A nanobody against a bacterial response regulator

We started with a nanobody of 114 residues, modelled against a bacterial response regulator, possibly just one domain of that protein. All the structures here were computed, and the effects on binding are estimates that no experiment has tested.

Target: MEKKILIVDDEPEQIDFATTVLEQNGYITISAKNGIEGIQKAKIEKPDLILLDILMPRRGGIAMYQDLRHDEETKDIPVVIVTGATRGGPFEEYMLSQGQDIPAPDGYVEKPMNPDTVLKLISDLLGSFSYLQNRITF

Starting nanobody: QVQLVESGGGLVQVGGSLRLSCVVSGSIFLFYLVGWYRQAPGKRREMVADIDTREDAEYAGSVKGRFTISRDNAKKTSYLQMNNVKPEDTGVYYCRLESANDYWGQGTQVTVSS

Predicted complex (target, then binder):
Amino acid sequence: MEKKILIVDDEPEQIDFATTVLEQNGYITISAKNGIEGIQKAKIEKPDLILLDILMPRRGGIAMYQDLRHDEETKDIPVVIVTGATRGGPFEEYMLSQGQDIPAPDGYVEKPMNPDTVLKLISDLLGSFSYLQNRITF
Amino acid sequence: QVQLVESGGGLVQVGGSLRLSCVVSGSIFLFYLVGWYRQAPGKRREMVADIDTREDAEYAGSVKGRFTISRDNAKKTSYLQMNNVKPEDTGVYYCRLESANDYWGQGTQVTVSS
Repeated sequence: MEKKILIVDDEPEQIDFATTVLEQNGYITISAKNGIEGIQKAKIEKPDLILLDILMPRRGGIAMYQDLRHDEETKDIPVVIVTGATRGGPFEEYMLSQGQDIPAPDGYVEKPMNPDTVLKLISDLLGSFSYLQNRITF
Repeated sequence: QVQLVESGGGLVQVGGSLRLSCVVSGSIFLFYLVGWYRQAPGKRREMVADIDTREDAEYAGSVKGRFTISRDNAKKTSYLQMNNVKPEDTGVYYCRLESANDYWGQGTQVTVSS
């Protein structure tokens, strides 16, 4: 019943902030400080959603997003992108360059993160996926 | 399909210089950290240098101050400038895009002779 969220961000203060917000609202959290650790934890911990900072400077979030979507173990995990801007940035250029070969993220959050916005987005995404999966299995 | 092709290897005398190139097919080059690795006979493959998408570089201690890594995003190419080479720099040099998919080149031989 409790959902597990993987937080991927190279800034400890951002991890601490997201962890506090999510855990106070009933989520289990795991964290990774870069995209390589993030992929490893996504496979091992099998989170219900990934909150991915696209702004990470090394072993960055775009590379991780690419790897997630090209791995059968992780390609279907919902991903919410954390970014400084939702339009015109490097991630939008990346998505355009991939055309239809890579699915879009499940949501976007601009930094600085607003707790209510993040919580609502995650709740909507996990409620929809969890509800549908429970109804499909008899 | 991503391909990485190294070039520029060869014979170089101790104290000399050599410049390696790695050309990457495809725009995904722009979004990955590029690493250079080497493997000497009988040894494990080891990291030499890497450079992220913002051009911040890191080096193995054994090459710091002698080697310089760079990238040219327009050409989708990474360079490894090897200066003041030593016999222990002999080996096959590989480039890599740091990814769960393990994008590696086929390697280029560098041989340092006295």

Numbering runs sequentially along each chain, without an antibody scheme. The nanobody sat across a target loop, L55 to G60, and the neighbouring helices. Its CDR1 lay mainly against the helices, while its acidic D50, D52 and E58, in CDR2, gathered around the target's R58. CDR3 reached the target's R59 and D67. At each step, a script mutated the best nanobody so far, which we'll call the template.

Step 1. We began with F31→E in CDR1, where the phenylalanine rested against the target's I62 and Y94. With glutamate in place, the target was predicted to be engaged worse than by the template. No reliable pose emerged, plausibly because a charge is costly to bury against nonpolar side chains. F31 stayed.

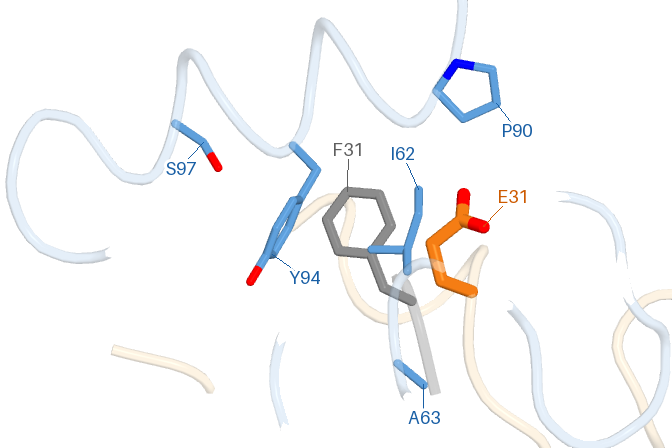
F31→E near the target's I62 and Y94, with the old side chain gray, the new one orange and target residues blue. Here and below, any dashes link polar atoms that lie close in one sampled model; the discussion ignores those that don't recur across predictions.

Step 2. Next came L33→E in CDR1, with D52→W and D56→Y in CDR2. All three old residues met the target's R58: L33 by packing, D52 by packing and a salt bridge, D56 by a backbone hydrogen bond. Taken together, the mutations appeared to disfavor binding in the model, and were dropped. The pose was uncertain. Aromatic rings may have crowded the arginine, but we couldn't separate the effects.

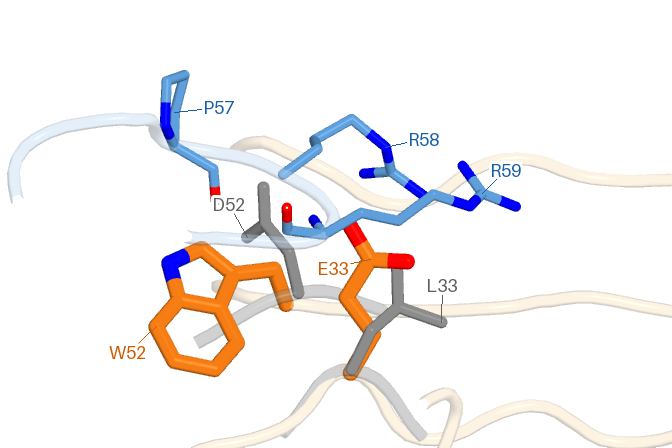
D52→W and L33→E, overlaid on the template's pose, near the target's P57, R58 and R59.

Step 3. Y32→F removed a hydroxyl from a CDR1 tyrosine that lay against the target's A63 and Q66 and hydrogen-bonded to its D67. The variant lost predicted affinity and could not be placed reliably. Since the ring remained, the likely cause was the missing hydrogen bond. We kept Y32.

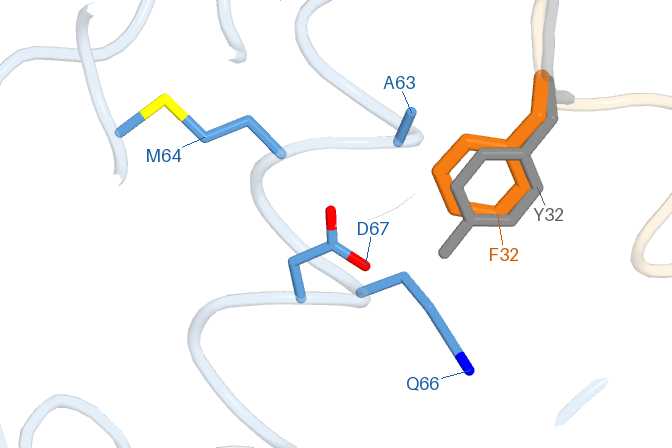
Y32→F, overlaid on the template's pose, beside the target's A63, Q66 and D67.

Step 4. E98→D shortened a CDR3 side chain that touched the target's I36 and formed a salt bridge with its R59. Computed affinity decreased, so E98 stayed. The model settled on no clear arrangement. With the charge unchanged, we can suspect that aspartate lacked the reach.

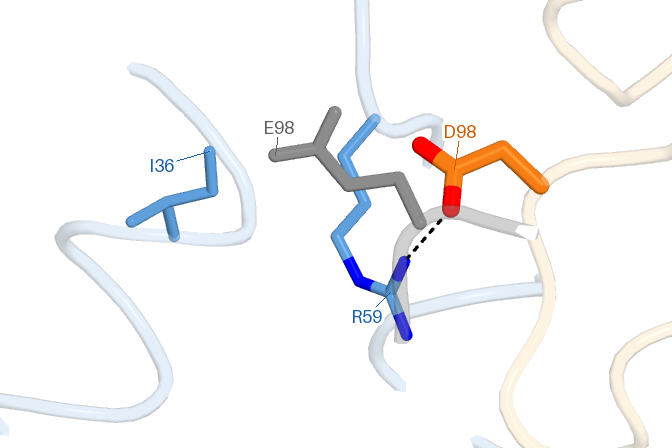
E98→D beside the target's I36 and R59.

Step 5. The binder was changed by D52→M alone, replacing an aspartate that contacted and paired with the target's R58. What followed was a predicted impairment, and D52 was retained. The pose was again doubtful. A longer, nonpolar side chain probably made a poor neighbour for the arginine.

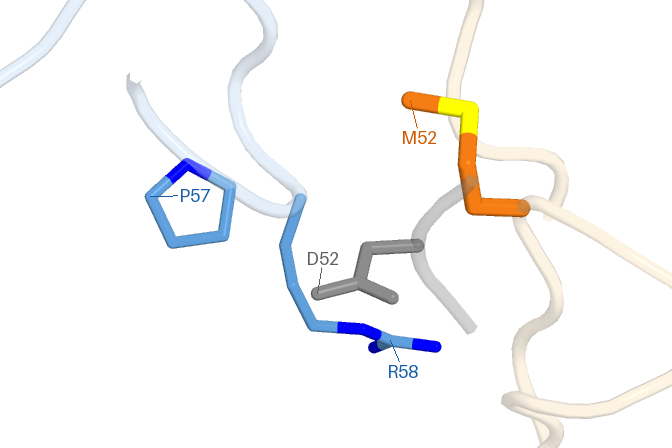
D52→M near the target's P57 and R58.

Step 6. R54→V altered a CDR2 arginine that leaned on the target's P57. In silico, affinity declined relative to the template, which we kept. There was no dependable pose to inspect, but a short, branched valine may have missed the proline or strained the binder's loop.

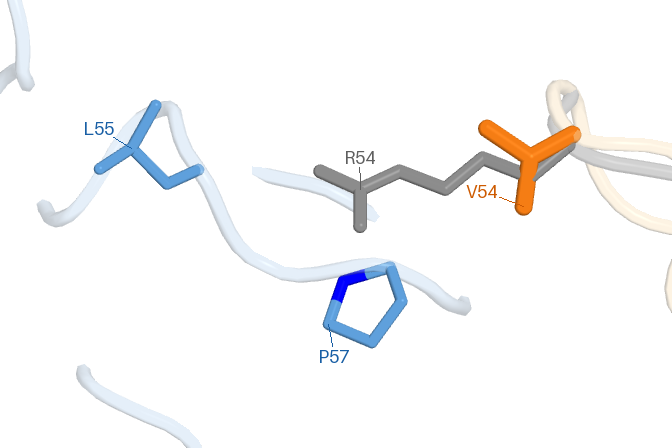
R54→V, overlaid on the template's pose, near the target's L55 and P57.

Step 7. L33→Y put a ring where leucine had nestled against the target's R58. With tyrosine there, modelled engagement was poorer than the template's, and the placement was uncertain. Perhaps there was too little room beside the target loop. L33 stayed.

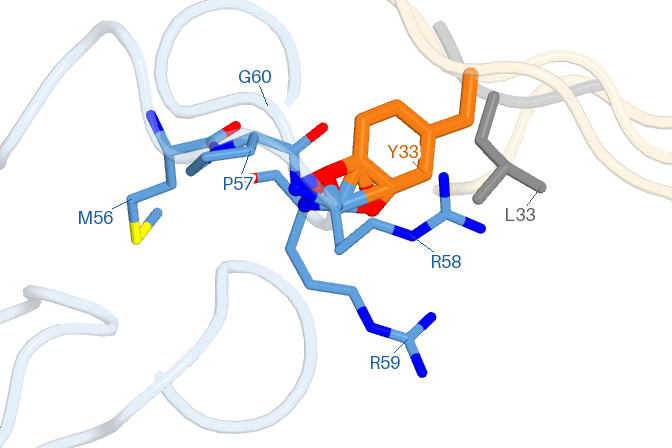
L33→Y beside the target's loop from M56 to G60.

Step 8. L30→R changed a CDR1 residue that had no persistent contact with the target. Taken on its own, the mutation appeared to favor binding in the model, and it entered the template. The arginine only grazed the target's E93. Attraction between opposite charges is a reasonable explanation, though so light a contact is thin evidence.

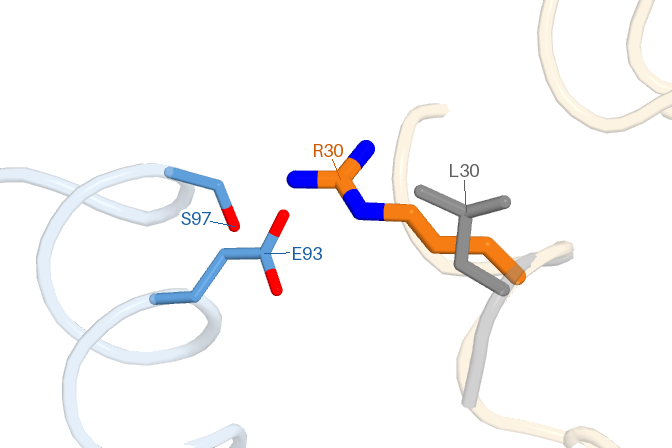
L30→R near the target's E93 and S97.

Step 9. We then had T53→W and E55→G in CDR2, with N101→D in CDR3. T53 only brushed the target's P57, E55 had no lasting contact, and N101 hydrogen-bonded to the target's D67. The variant gained a great deal of predicted affinity and became the template. W53 lay against the target's L55 and P90 and hydrogen-bonded to the backbone of its M56, while G55 and D101 made no stable contact.

Nearby, the binder's L33 shifted from the target's R58 to R59, its D52 traded the salt bridge for a hydrogen bond to the R58 backbone, and its E98 left the target's I36. Tryptophan, with a broad ring and an NH donor, was the likeliest contributor, but this step didn't isolate it.

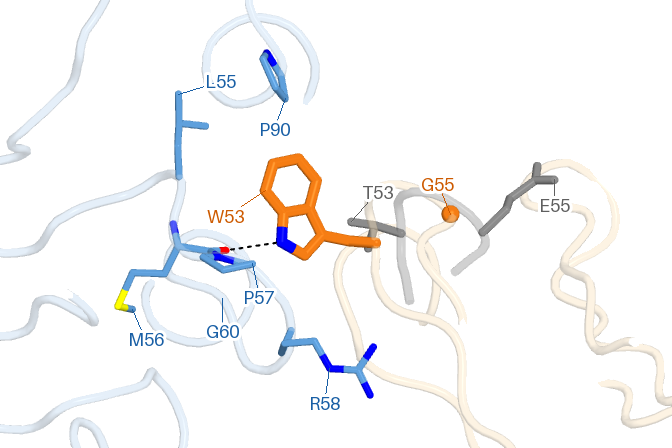
T53→W and E55→G near the target's L55, M56, P57 and P90.

Step 10. E58→W replaced a binder glutamate that lay along the target's R58 and formed a salt bridge with it. Expected affinity decreased, and E58 stayed. The tryptophan scarcely reached the arginine, and the binder's D56 lost its backbone hydrogen bond there too. The ring was apparently no substitute for the charge pair.

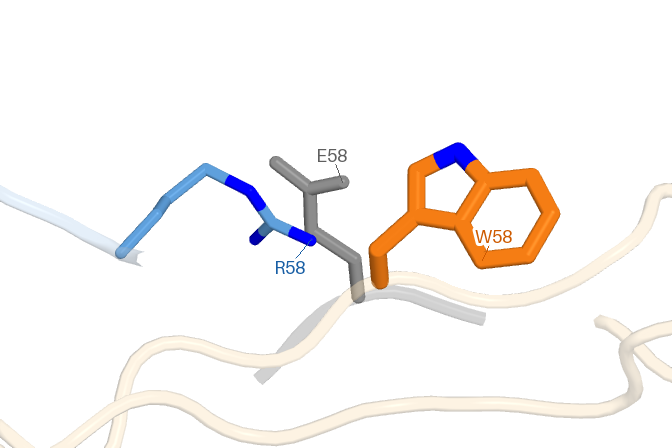
E58→W beside the target's R58.

Step 11. The binder was changed by F31→I, at the ring resting on the target's I62 and Y94. The computed result was weaker binding, so we kept F31. Isoleucine held those contacts and added the target's A63 and Q66. But the binder's R30 gave up the salt bridge to the target's E93 that it had in this template, and hydrogen-bonded to S97 instead. The binder's Y32 lost its contact with Q66 and its hydrogen bond to the A63 backbone. The branched side chain seems to have unsettled its neighbours.

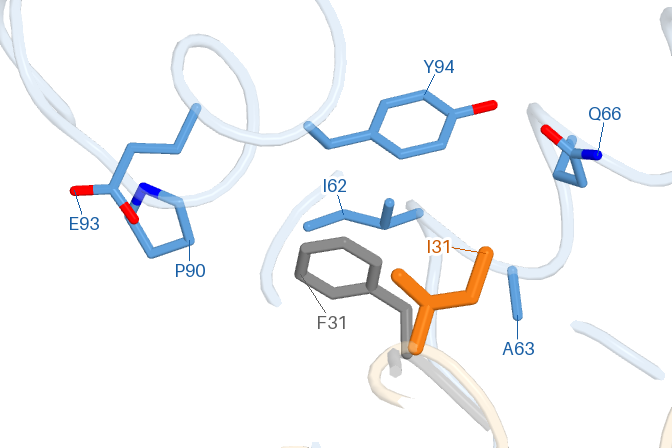
F31→I among the target's I62, A63, Q66 and Y94.

Step 12. I28→P, R30→L and F31→V came together in CDR1, where the old residues had met the target's Q66, its E93, and its I62 and Y94, respectively. In silico, affinity fell far below that of the template, which stood. P28 still touched Q66, and V31 reached I62, A63 and Y94, but L30 had no regular partner and Y32 again lost its bond to the A63 backbone. That echoed steps 8 and 11, although we couldn't apportion the loss.

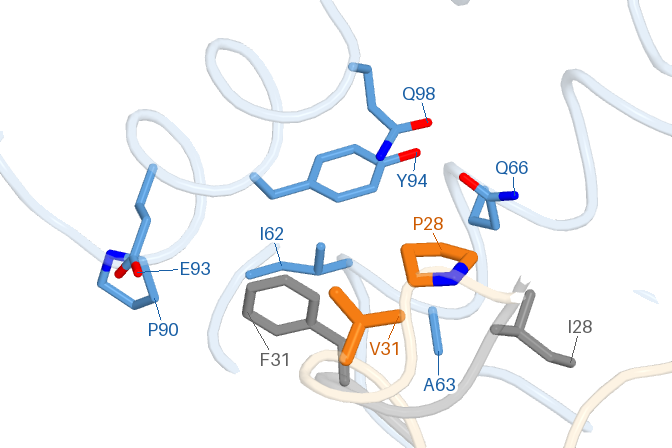
F31→V and I28→P near the target's I62, A63, Q66 and Y94.

Step 13. R30→Y, F31→L and L33→M replaced the binder's partners for the target's E93, its I62 and Y94, and its R59, respectively. With these in place, the target was predicted to be engaged far worse, and none was kept. No trustworthy pose resulted. Losing the salt bridge and the ring at 31 together may have loosened CDR1.

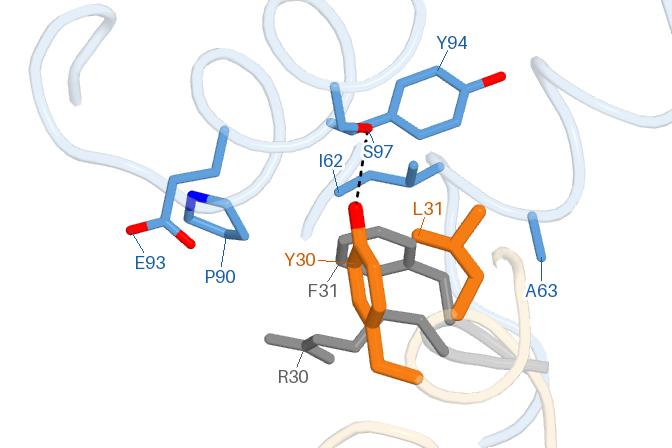
F31→L and R30→Y near the target's I62, E93 and Y94.

Step 14. W53→M replaced the tryptophan that covered the target's L55 and P90 and bonded to its M56 backbone. On its own, this appeared to disfavor modelled binding strongly, so W53 stayed. Methionine touched the target's I62 and P90 but lost L55 and the hydrogen bond. The binder's R54 also left the target's P57 for the L55 backbone. Here tryptophan's contribution was isolated, and nonpolar character alone seemed insufficient.

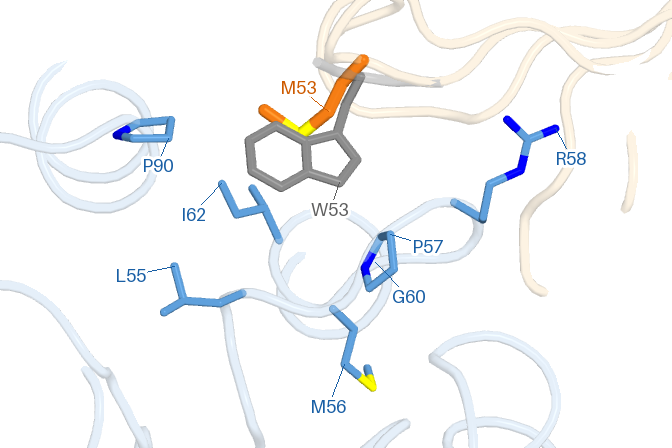
W53→M among the target's L55, M56, I62 and P90.

Step 15. Y32→L, D52→N and W53→F altered residues that hydrogen-bonded to the target: Y32 to A63 and D67, D52 to R58, and W53 to M56. The variant lost much of its predicted affinity and was set aside. Its pose was unresolved. Leucine lacks the hydroxyl and phenylalanine the ring NH, which may have mattered, but no single mutation could be blamed.

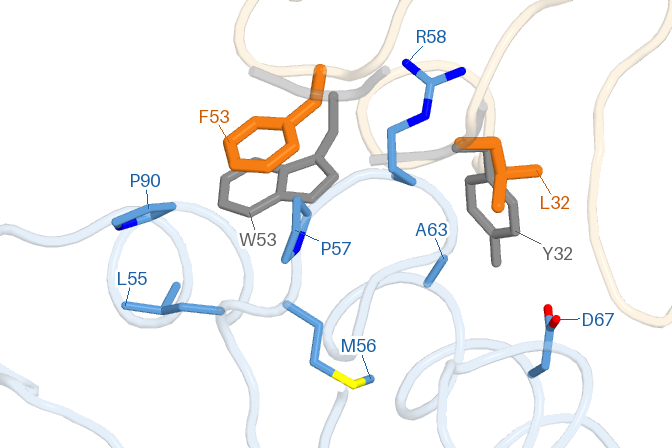
W53→F and Y32→L, overlaid on the template's pose, near the target's L55, M56, A63 and D67.

Step 16. F31→Y, Y32→T and D52→Y changed the residues facing the target's I62 and Y94, its A63, Q66 and D67, and its R58, respectively. Computed affinity decreased sharply, and the template was unchanged. With no credible pose, we could only guess that threonine fell short of D67 or that the new tyrosines fitted poorly.

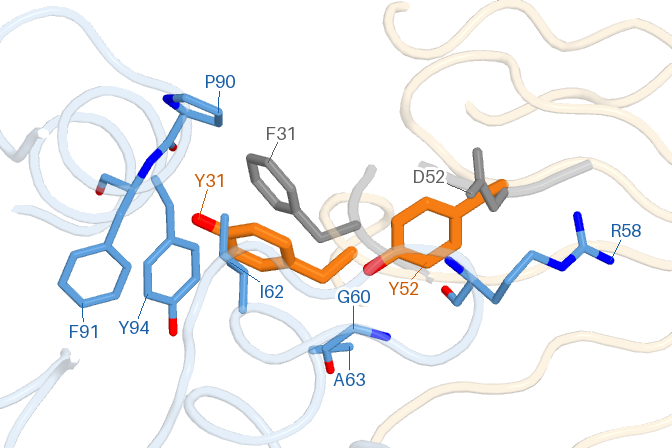
F31→Y and D52→Y, overlaid on the template's pose, near the target's R58, I62 and Y94.

The best design was therefore the one from step 9, carrying L30→R, T53→W, E55→G and N101→D. It was predicted to bind far better than the starting nanobody, with a confidently modelled interface.

Final nanobody: QVQLVESGGGLVQVGGSLRLSCVVSGSIFRFYLVGWYRQAPGKRREMVADIDWRGDAEYAGSVKGRFTISRDNAKKTSYLQMNNVKPEDTGVYYCRLESADDYWGQGTQVTVSS

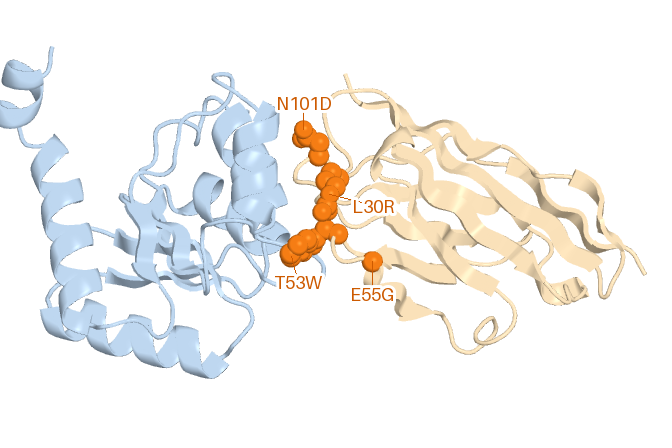
The final complex, with the target pale blue, the binder pale orange and side chains that differ from the start as orange spheres.

So what does this target want? Along its helices, the predictions favor arginine at binder position 30 for the target's E93, phenylalanine at 31 for I62 and Y94, and tyrosine at 32 to hydrogen-bond with D67. At its loop, they favor tryptophan at binder position 53, combining nonpolar contact with a hydrogen bond to the M56 backbone, supported by leucine at 33 and arginine at 54. For the target's R58 and R59, they favor acidic partners of the right length: the binder's D52, E58 and E98, alongside D50, which was never varied.

The predictions argue against charge or branching at binder position 31, added bulk around the target's R58, and replacements that keep a side chain's general character while losing its hydrogen bond or its reach.